The target was a cupin type-2 domain-containing protein from Bacilli, and the starting binder was a nanobody. These are computer predictions, structures and outcomes alike, taken from a model's scoring of the interface; nothing was measured. Residues were numbered sequentially along each chain. Each variant was built on the current lead, which changed only when a variant was predicted to bind better.

Target sequence: MIEKDLNQSTIFPIGEKIDNDYFVGDAYLSMLTTQSNPIGNVTFAPNARNNWHTHEGGQILLVIGGEGYYQEEGKVAQRLKAGDVVEIAAGIKHWHGAASDSWFVHLAIVRDPSKGDTTWLEPVSESQYQEANQSK
Starting binder sequence: QVQLQESGGGLVQAGGSLRLSCAASGNTISYYVVGWYRQAPGKEREFVAGIGDGETNYADSVKGRFTISRDNAKNTVYLQMNSLKPEDTAVYYCAARHYILSIRYWGQGTQVTVSS

Predicted structure:
């Protein structure tokens, strides 16, 4: 059962389902801290991902479970696994989410809390997502 | 998602005080940076005050007169407005931006009218 497989990454609670238009598929968020640099635990079901977006203040992802992808506009998607760190520069258009065959769990760290805006853009199309899943 | 409902507006004479409330439902207000904004007729909406985790910020025009605060137990943010001036007349809006998701939600506004 996929939820039992997630138990290997139960360092933090799965939290509540994200209910907005900027995510495809099921994703969950547990707020861990809101001090200084807010941190959330984000969990994506297989095939789930967020839309293309930018962070005004950048973001740091710490992968703690499963496998997923990170992709910047114009670059090849990078497959991620537990232990990987992604440092997302301010203003870089990107997306991230689970691989088609795995749940994906990462911490999201607000890098510069004074610059908290995210610009949410278009969904990652099915063809873009399928292409990303061919990356090793 | 969070829904925001402002209250506490009304008519007050210059030099008086009002306390605005922004009651949140549907999610915990402490997951958001919350701010008050205002819009006078014919003007652009402008920032008034904001509150995050232990941090407050104020527009220069209200600093020293307005105080923003948060009561997590009541899931509510307040704006205490003292020494009110006619130029404070506006519709006051509460807005909340999620720390991680950065999605911004707005209340419907409450009218504050300061008579000279």
């Amino acid at each position: 059962m996929i939820e039992k497989d997630l138990n290997q990454s139960t360092i933090f609670p799965i939290g509540e389902k994200i209910d907005n238009d900027y995510f495809v598929g099921d994703a969950y968020l547990s707020m861990l801290t809101t001090q200084s640099n807010p941190i959330g635990n984000v969990t994506f079901a297989p095939n789930a991902r967020n839309n293309w977006h930018t962070h005004e203040g950048g973001q740091i992802l710490l992968v703690i479970g499963g496998e997923g992808y990170y992709q910047e506009e114009g670059k090849v998607a990078q497959r991620l696994k537990a232990g990987d760190v992604v440092e997302i520069a301010a203003g870089i258009k990107h997306w991230h989410g689970a691989a088609s065959d795995s749940w994906f769990v990462h911490l999201a760290i607000v890098r510069d809390p004074s610059k908290g805006d995210t610009t949410w853009l278009e969904p990652v199309s099915e063809s873009q997502y399928q292409e990303a899943n061919q990356s090793k | 998602q969070v829904q925001l409902q402002e209250s506490g507006g009304g008519l007050v004479q210059a030099g008086g005080s009002l306390r605005l409330s922004c009651a949140a439902s549907g999610n915990t207000i402490s997951y958001y940076v919350v701010g008050w904004y205002r819009q006078a007729p014919g003007k652009e909406r402008e920032f008034v005050a904001g509150i995050g985790d232990g941090e407050t910020n104020y527009a220069d025009s209200v600093k020293g007169r307005f105080t923003i605060s948060r009561d997590n137990a009541k899931n509510t943010v307040y704006l205490q407005m003292n020494s009110l001036k006619p130029e404070d007349t506006a519709v006051y809006y509460c807005a909340a931006r999620h720390y991680i998701l950065s999605i911004r939600y707005w209340g419907q506004g409450t009218q504050v009218t300061v008579s000279s």

In the starting model, CDR3 did most of the work. The binder's Ile100 lay against the target's Leu29, Met31, Pro38, Ile39 and Gly40, while Leu101 packed against Ile18, Phe23 and Leu29 and its backbone hydrogen-bonded to Trp120. Tyr99 touched Thr34 and Pro38, His98 touched Met31, and Ile103 touched Asn20 and Tyr22. Arg97 and Arg104 both formed salt bridges with the target's Asp117, and Ser102 hydrogen-bonded to Thr118 and to the backbone of Gly116. Tyr31 in CDR1 rested on Met31, and Asp53 in CDR2 sat by Thr34 and Gln35, with a hydrogen bond to the backbone of Gln35.

Consequence of aspartate 53 to glycine, serine 102 to valine and isoleucine 103 to arginine: predicted binding weakened. Gly53 lost the hydrogen bond to Gln35, Val102 lost those to Gly116 and Thr118, and Arg103 only grazed Asn20 and Tyr22, where isoleucine had packed. A charged side chain probably suited that spot less well than a greasy one, though the three mutations came together. The starting design remained the current lead.

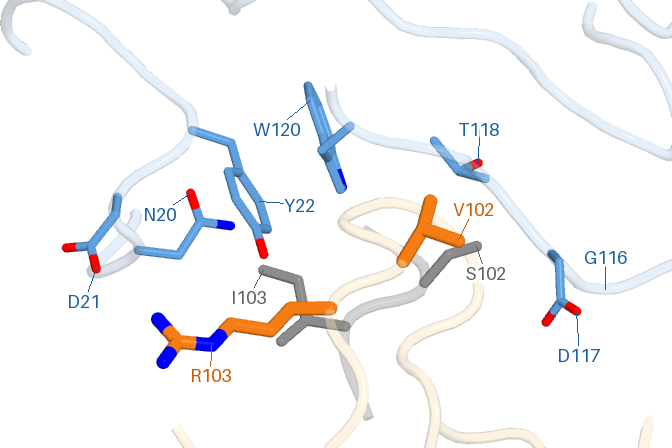
Close-up of serine 102 to valine and isoleucine 103 to arginine, with the old side chains in gray, the new ones in orange and target residues including Asn20, Tyr22, Asp117 and Thr118 in blue. In every panel, a dashed line is a polar contact in that particular model; a bond that most other predictions lack is treated as absent in the text.

Owing to tyrosine 99 to leucine, the complex was predicted to strengthen. Tyr99 had packed on the target's Thr34 and Pro38; Leu99 kept both and added Met31. The likely reason is that a purely aliphatic side chain suited Met31 and Pro38 better than one carrying a polar hydroxyl. Leu99 was carried forward in the new current lead.

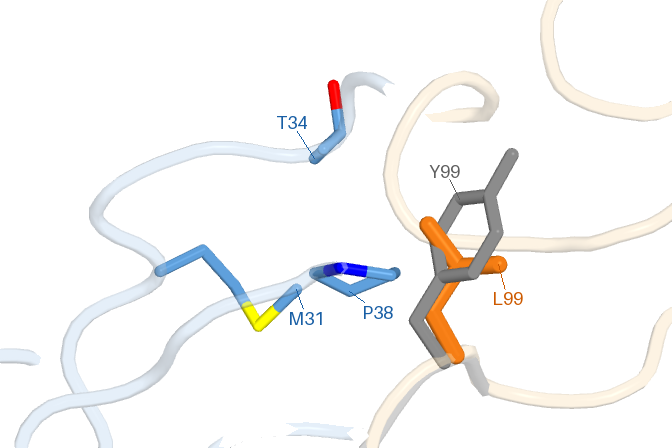
Close-up of tyrosine 99 to leucine beside the target's Met31, Thr34 and Pro38.

The binder bearing tyrosine 31 to methionine, aspartate 53 to serine and leucine 101 to lysine was predicted to underperform the current lead by a wide margin. The model could not place this variant reliably, so its new contacts could not be read. Leu101 had been packed among the target's Ile18, Phe23 and Leu29, and a lysine's charge would probably be poorly accommodated there. The shares of the other two mutations stayed unknown, and the lead did not change.

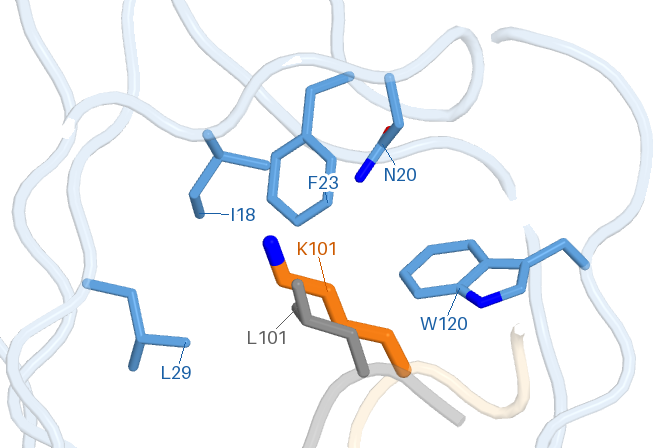
Close-up of leucine 101 to lysine, with the variant laid onto the earlier design's pose, near the target's Ile18, Phe23, Leu29 and Trp120.

Tyrosine 31 to threonine was worth a look, because on its own it was predicted to impair binding to the target severely. Tyr31 had packed on Met31 and Thr34 of the target; the smaller Thr31 kept Met31 and lost Thr34. That one lost contact hardly explains so large a fall. The current lead kept its tyrosine.

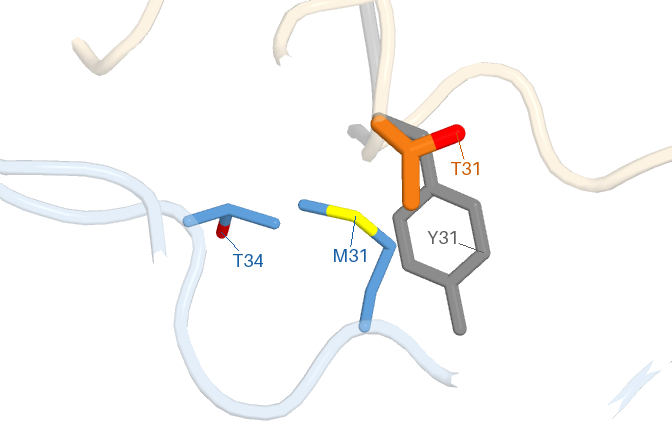
Close-up of tyrosine 31 to threonine beside the target's Met31 and Thr34.

Consequence of tyrosine 31 to valine, leucine 99 to isoleucine, leucine 101 to tyrosine and arginine 104 to tyrosine: predicted binding far weaker. Again the model gave no dependable placement. Leu101 had filled a greasy patch formed by Ile18, Phe23 and Leu29, and a bulkier tyrosine with a polar hydroxyl may not have fitted it. Four mutations moved at once, so none could be blamed alone, and none was kept.

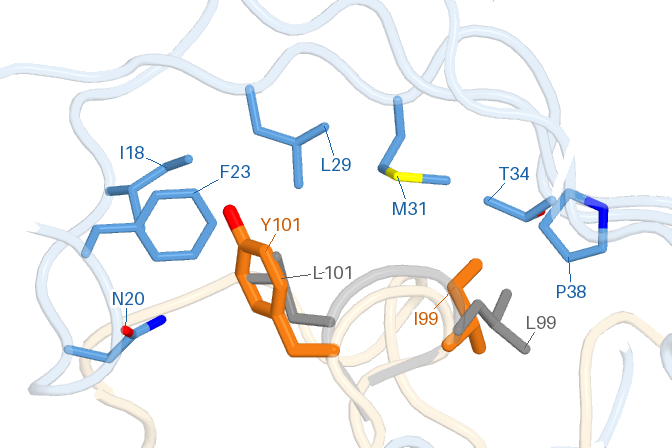
Close-up of leucine 101 to tyrosine and leucine 99 to isoleucine, with target residues including Ile18, Phe23, Leu29, Met31 and Pro38.

Owing to aspartate 53 to histidine, arginine 97 to leucine, isoleucine 100 to tyrosine and isoleucine 103 to tyrosine, the complex was predicted to weaken greatly. No trustworthy pose came out. Before the change, Arg97 had bridged to the target's Asp117 and hydrogen-bonded to the backbone of Gly116. Leucine has no charge to offer Asp117, which may be part of the loss, but the bundle hid each mutation's share. The current lead stood.

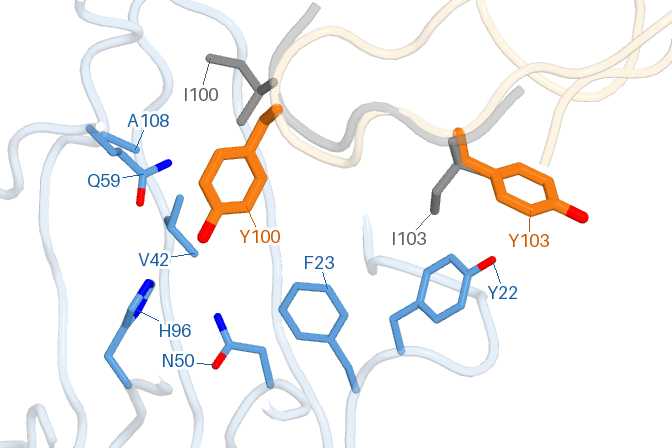
Close-up of isoleucine 100 to tyrosine and isoleucine 103 to tyrosine, with target residues including Tyr22, Phe23, Val42 and Ala108.

The binder bearing arginine 104 to lysine was predicted to perform about like the current lead. Arg104 had made a salt bridge with the target's Asp117, whereas Lys104 held no lasting contact. Lysine kept the positive charge, and that may have been enough near Asp117 even without a settled bridge. With no predicted gain, arginine stayed in the lead.

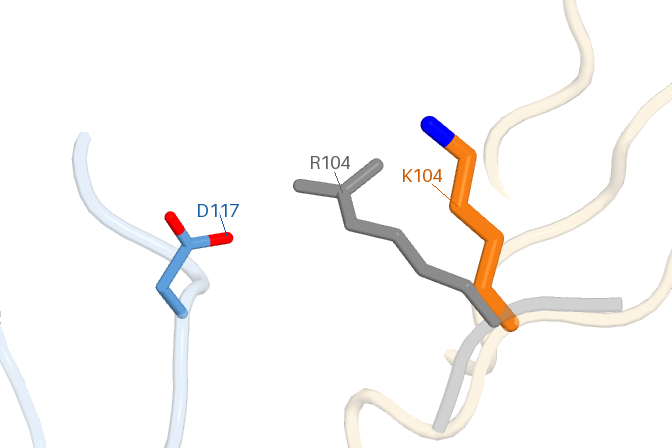
Close-up of arginine 104 to lysine near the target's Asp117.

Histidine 98 to aspartate, leucine 99 to tyrosine, isoleucine 100 to phenylalanine and isoleucine 103 to threonine were worth a look together, because they were predicted to impair binding to the target badly. The model lost confidence in where the binder sat. His98 had packed on the target's Met31, and a negative charge would probably be a poor partner for that greasy side chain. The other three mutations could have contributed as well. The current lead was unchanged.

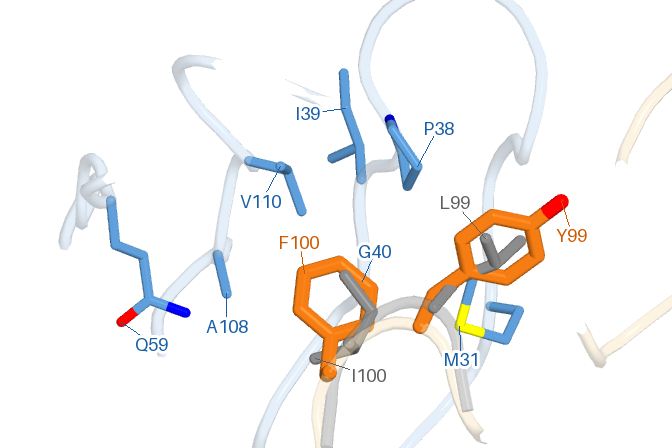
Close-up of isoleucine 100 to phenylalanine and leucine 99 to tyrosine, with target residues including Met31, Pro38, Ile39 and Ala108.

Consequence of serine 102 to aspartate: predicted binding weakened. Asp102 still packed on Asp117 and Thr118 and hydrogen-bonded to Thr118, including its backbone, but the bond to Gly116 was gone, as was Arg97's. The new side chain also set a negative charge close to the target's own Asp117, and repulsion between the two is the likely reason. Serine remained in the current lead.

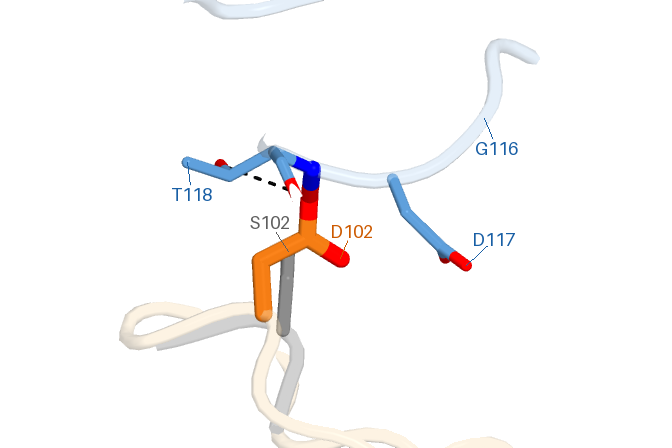
Close-up of serine 102 to aspartate beside the target's Gly116, Asp117 and Thr118.

Owing to serine 102 to glycine, the complex was predicted to strengthen. Gly102 gave up the side-chain hydrogen bonds to Gly116 and Thr118 and instead paired backbone to backbone with Thr118. Nearby, the backbone of Leu101 gained a hydrogen bond to Thr118 and Ile103 reached Trp120, while Asp53 and Arg97 each lost a hydrogen bond. With gains and losses on both sides, the contacts did not settle why the balance improved. Gly102 went into the new current lead.

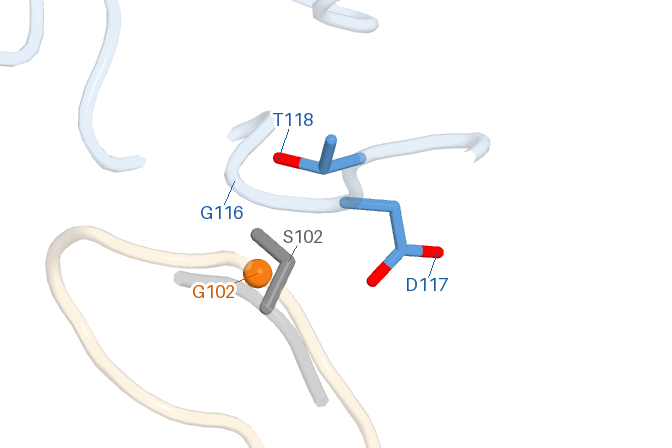
Close-up of serine 102 to glycine beside the target's Gly116, Asp117 and Thr118.

The binder bearing tyrosine 31 to asparagine, aspartate 53 to asparagine, isoleucine 100 to phenylalanine and arginine 104 to glutamate was predicted to fall far below the current lead. Asn31 kept Met31 but lost Thr34, Asn53 made only marginal contacts, and Phe100 traded Pro38 and Ile39 for Val42 and Ala108. Glu104 replaced a salt bridge to the target's Asp117 with a second negative charge, a probable source of repulsion. The mutations were not separated, and none was carried forward.

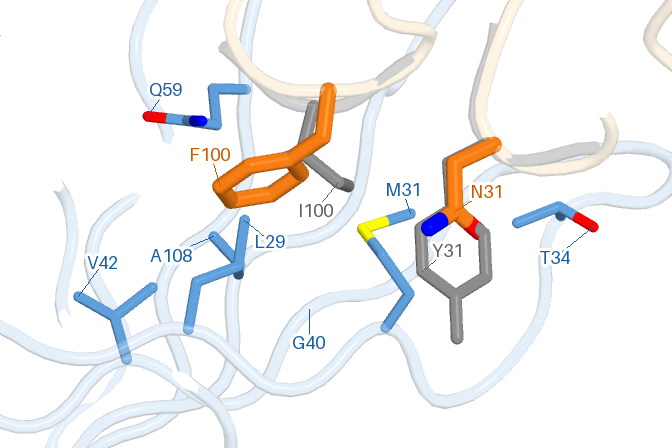
Close-up of isoleucine 100 to phenylalanine and tyrosine 31 to asparagine, with target residues including Leu29, Met31, Val42 and Ala108.

Glycine 102 to arginine was worth a look, because it was predicted to impair binding to the target. Arg102 kept the backbone pairing with Thr118, packed on Asp117 and Thr118, and added hydrogen bonds to the backbones of Pro113, Lys115 and Gly116. By contacts alone it looked richer than glycine, so they did not explain the drop. Glycine stayed in the current lead.

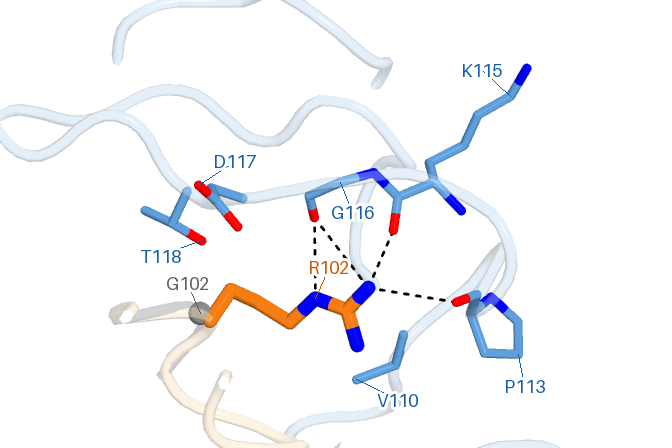
Close-up of glycine 102 to arginine, with target residues including Pro113, Lys115, Gly116, Asp117 and Thr118.

Consequence of aspartate 53 to phenylalanine, isoleucine 100 to aspartate, leucine 101 to arginine and glycine 102 to alanine: predicted binding far weaker. The model offered no reliable pose. Ile100 and Leu101 had together covered the target's Leu29, with Met31, Pro38 and Phe23 around them, and charged replacements at both positions would probably pay a price for leaving water. Their separate effects, and those of Phe53 and Ala102, were not resolved. The lead held.

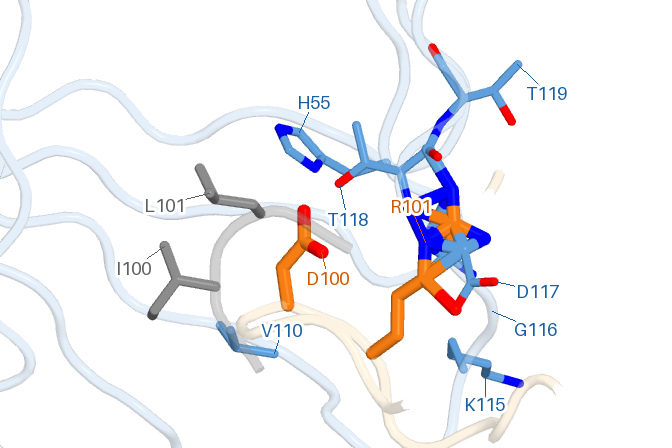
Close-up of isoleucine 100 to aspartate and leucine 101 to arginine, with target residues including Val110, Lys115, Asp117 and Thr118.

Owing to threonine 28 to proline, aspartate 53 to alanine, glutamate 55 to leucine and threonine 56 to isoleucine, the complex was predicted to strengthen. Ala53 packed on the target's Pro38 and paired backbone to backbone with Ser36, in place of Asp53's contact with Gln35. Leu55 packed on Ser114, where Glu55 had held nothing. Positions 28 and 56 had no steady contact before or after. Less charge in CDR2 may have helped, but the gain belonged to the group. All four entered the new current lead.

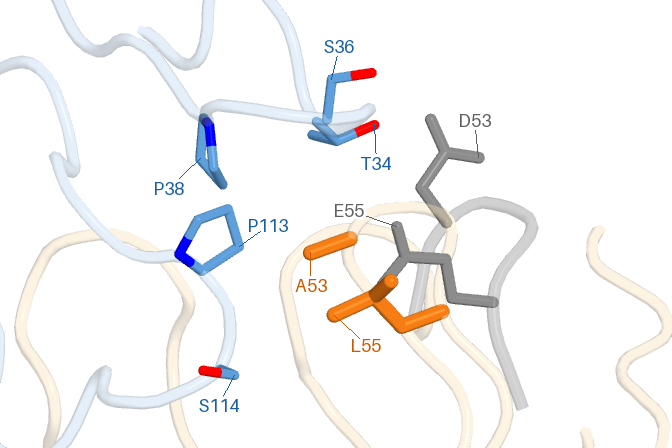
Close-up of aspartate 53 to alanine and glutamate 55 to leucine, with the old binder laid onto the new pose, near the target's Ser36, Pro38, Pro113 and Ser114.

The binder bearing isoleucine 29 to valine was predicted to perform about like the current lead. This CDR1 residue held no steady contact with the target in either form, and the two side chains are both aliphatic and close in size, so little change would be expected. Isoleucine stayed.

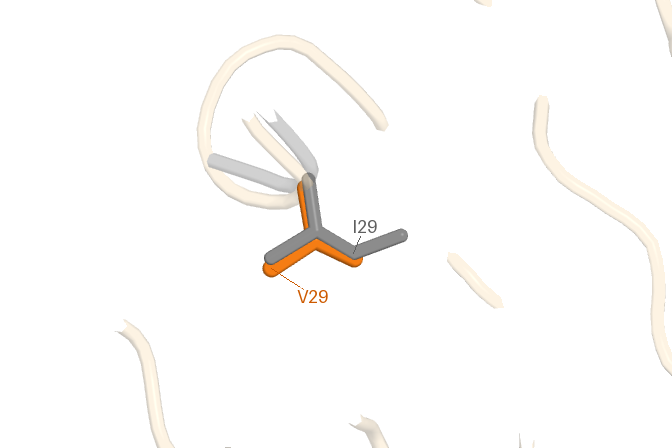
Close-up of isoleucine 29 to valine, with no target residue near enough to be drawn.

Alanine 53 to proline, glycine 54 to arginine, leucine 99 to phenylalanine and leucine 101 to threonine were worth a look together, because they were predicted to impair binding to the target severely. Pro53 and Arg54 touched more of the loop around Ser36, and Phe99 kept the contacts of Leu99. Thr101 kept its backbone hydrogen bonds to Thr118 and Trp120 but lost its packing on Ile18, Phe23 and Leu29. Threonine is smaller and more polar than leucine, which may account for part of the fall. The current lead was retained.

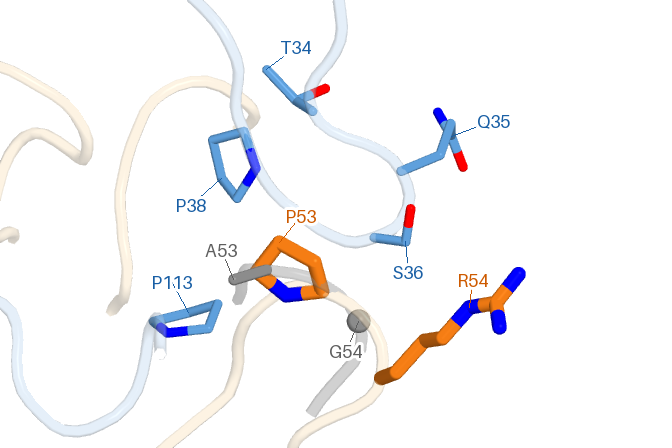
Close-up of alanine 53 to proline and glycine 54 to arginine, with target residues including Gln35, Ser36 and Pro38.

Consequence of tyrosine 31 to asparagine, glycine 102 to serine and isoleucine 103 to valine: predicted binding strengthened. Asn31 kept Met31 and lost Thr34, and Val103 held the same Asn20 and Tyr22 as isoleucine. Ser102 hydrogen-bonded to the target's Asp117 and to the backbone of Thr118. A small polar side chain can make such bonds without bringing a charge, which may have helped, although the three mutations were never separated. All three were carried forward.

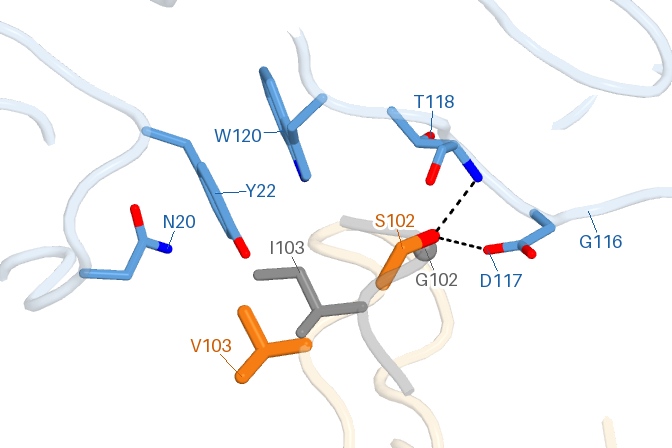
Close-up of glycine 102 to serine and isoleucine 103 to valine, with target residues including Asn20, Tyr22, Asp117 and Thr118.

That variant was the overall best, predicted to bind far better than the starting design. It differed from the start by proline 28, asparagine 31, alanine 53, leucine 55, isoleucine 56, leucine 99 and valine 103; position 102 had returned to serine.

Final binder sequence: QVQLQESGGGLVQAGGSLRLSCAASGNPISNYVVGWYRQAPGKEREFVAGIGAGLINYADSVKGRFTISRDNAKNTVYLQMNSLKPEDTAVYYCAARHLILSVRYWGQGTQVTVSS

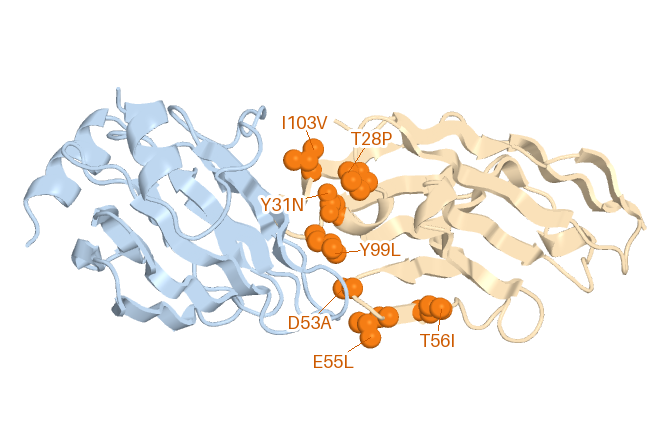
The whole final complex, with the target in pale blue, the binder in pale orange and the side chains that differ from the start as orange spheres.

Taken together, the predictions favored a greasy CDR3 ridge flanked by positive charge. Positions 99, 100, 101 and 103 carried the ridge. Leucine at 99 was the clearest gain, since it was tested alone against tyrosine. Ile100 and Leu101 covered Leu29 and its neighbors, and every variant that replaced either one was predicted to be far worse, though always alongside other mutations. Position 103 accepted isoleucine or valine; arginine, tyrosine and threonine appeared there only in losing groups.

Near the target's Asp117, the predictions favored positive charge at 97 and 104. Lysine served about as well as arginine at 104, while glutamate there, and leucine at 97, came only in groups that fell far. Position 102 favored something small: glycine beat serine when tested alone, and serine later returned within a winning group. Aspartate and arginine each lost alone at 102, so added contacts there were no guarantee of a better prediction.

The edges were less certain. At 31, threonine alone was sharply unfavorable, yet asparagine appeared in both a losing and a winning group, so no simple rule held. In CDR2, Ala53 and Leu55 came with a predicted gain, without proof of which mattered. What the predictions most favored avoiding was negative charge facing Asp117 and charged or polar replacements within the greasy ridge.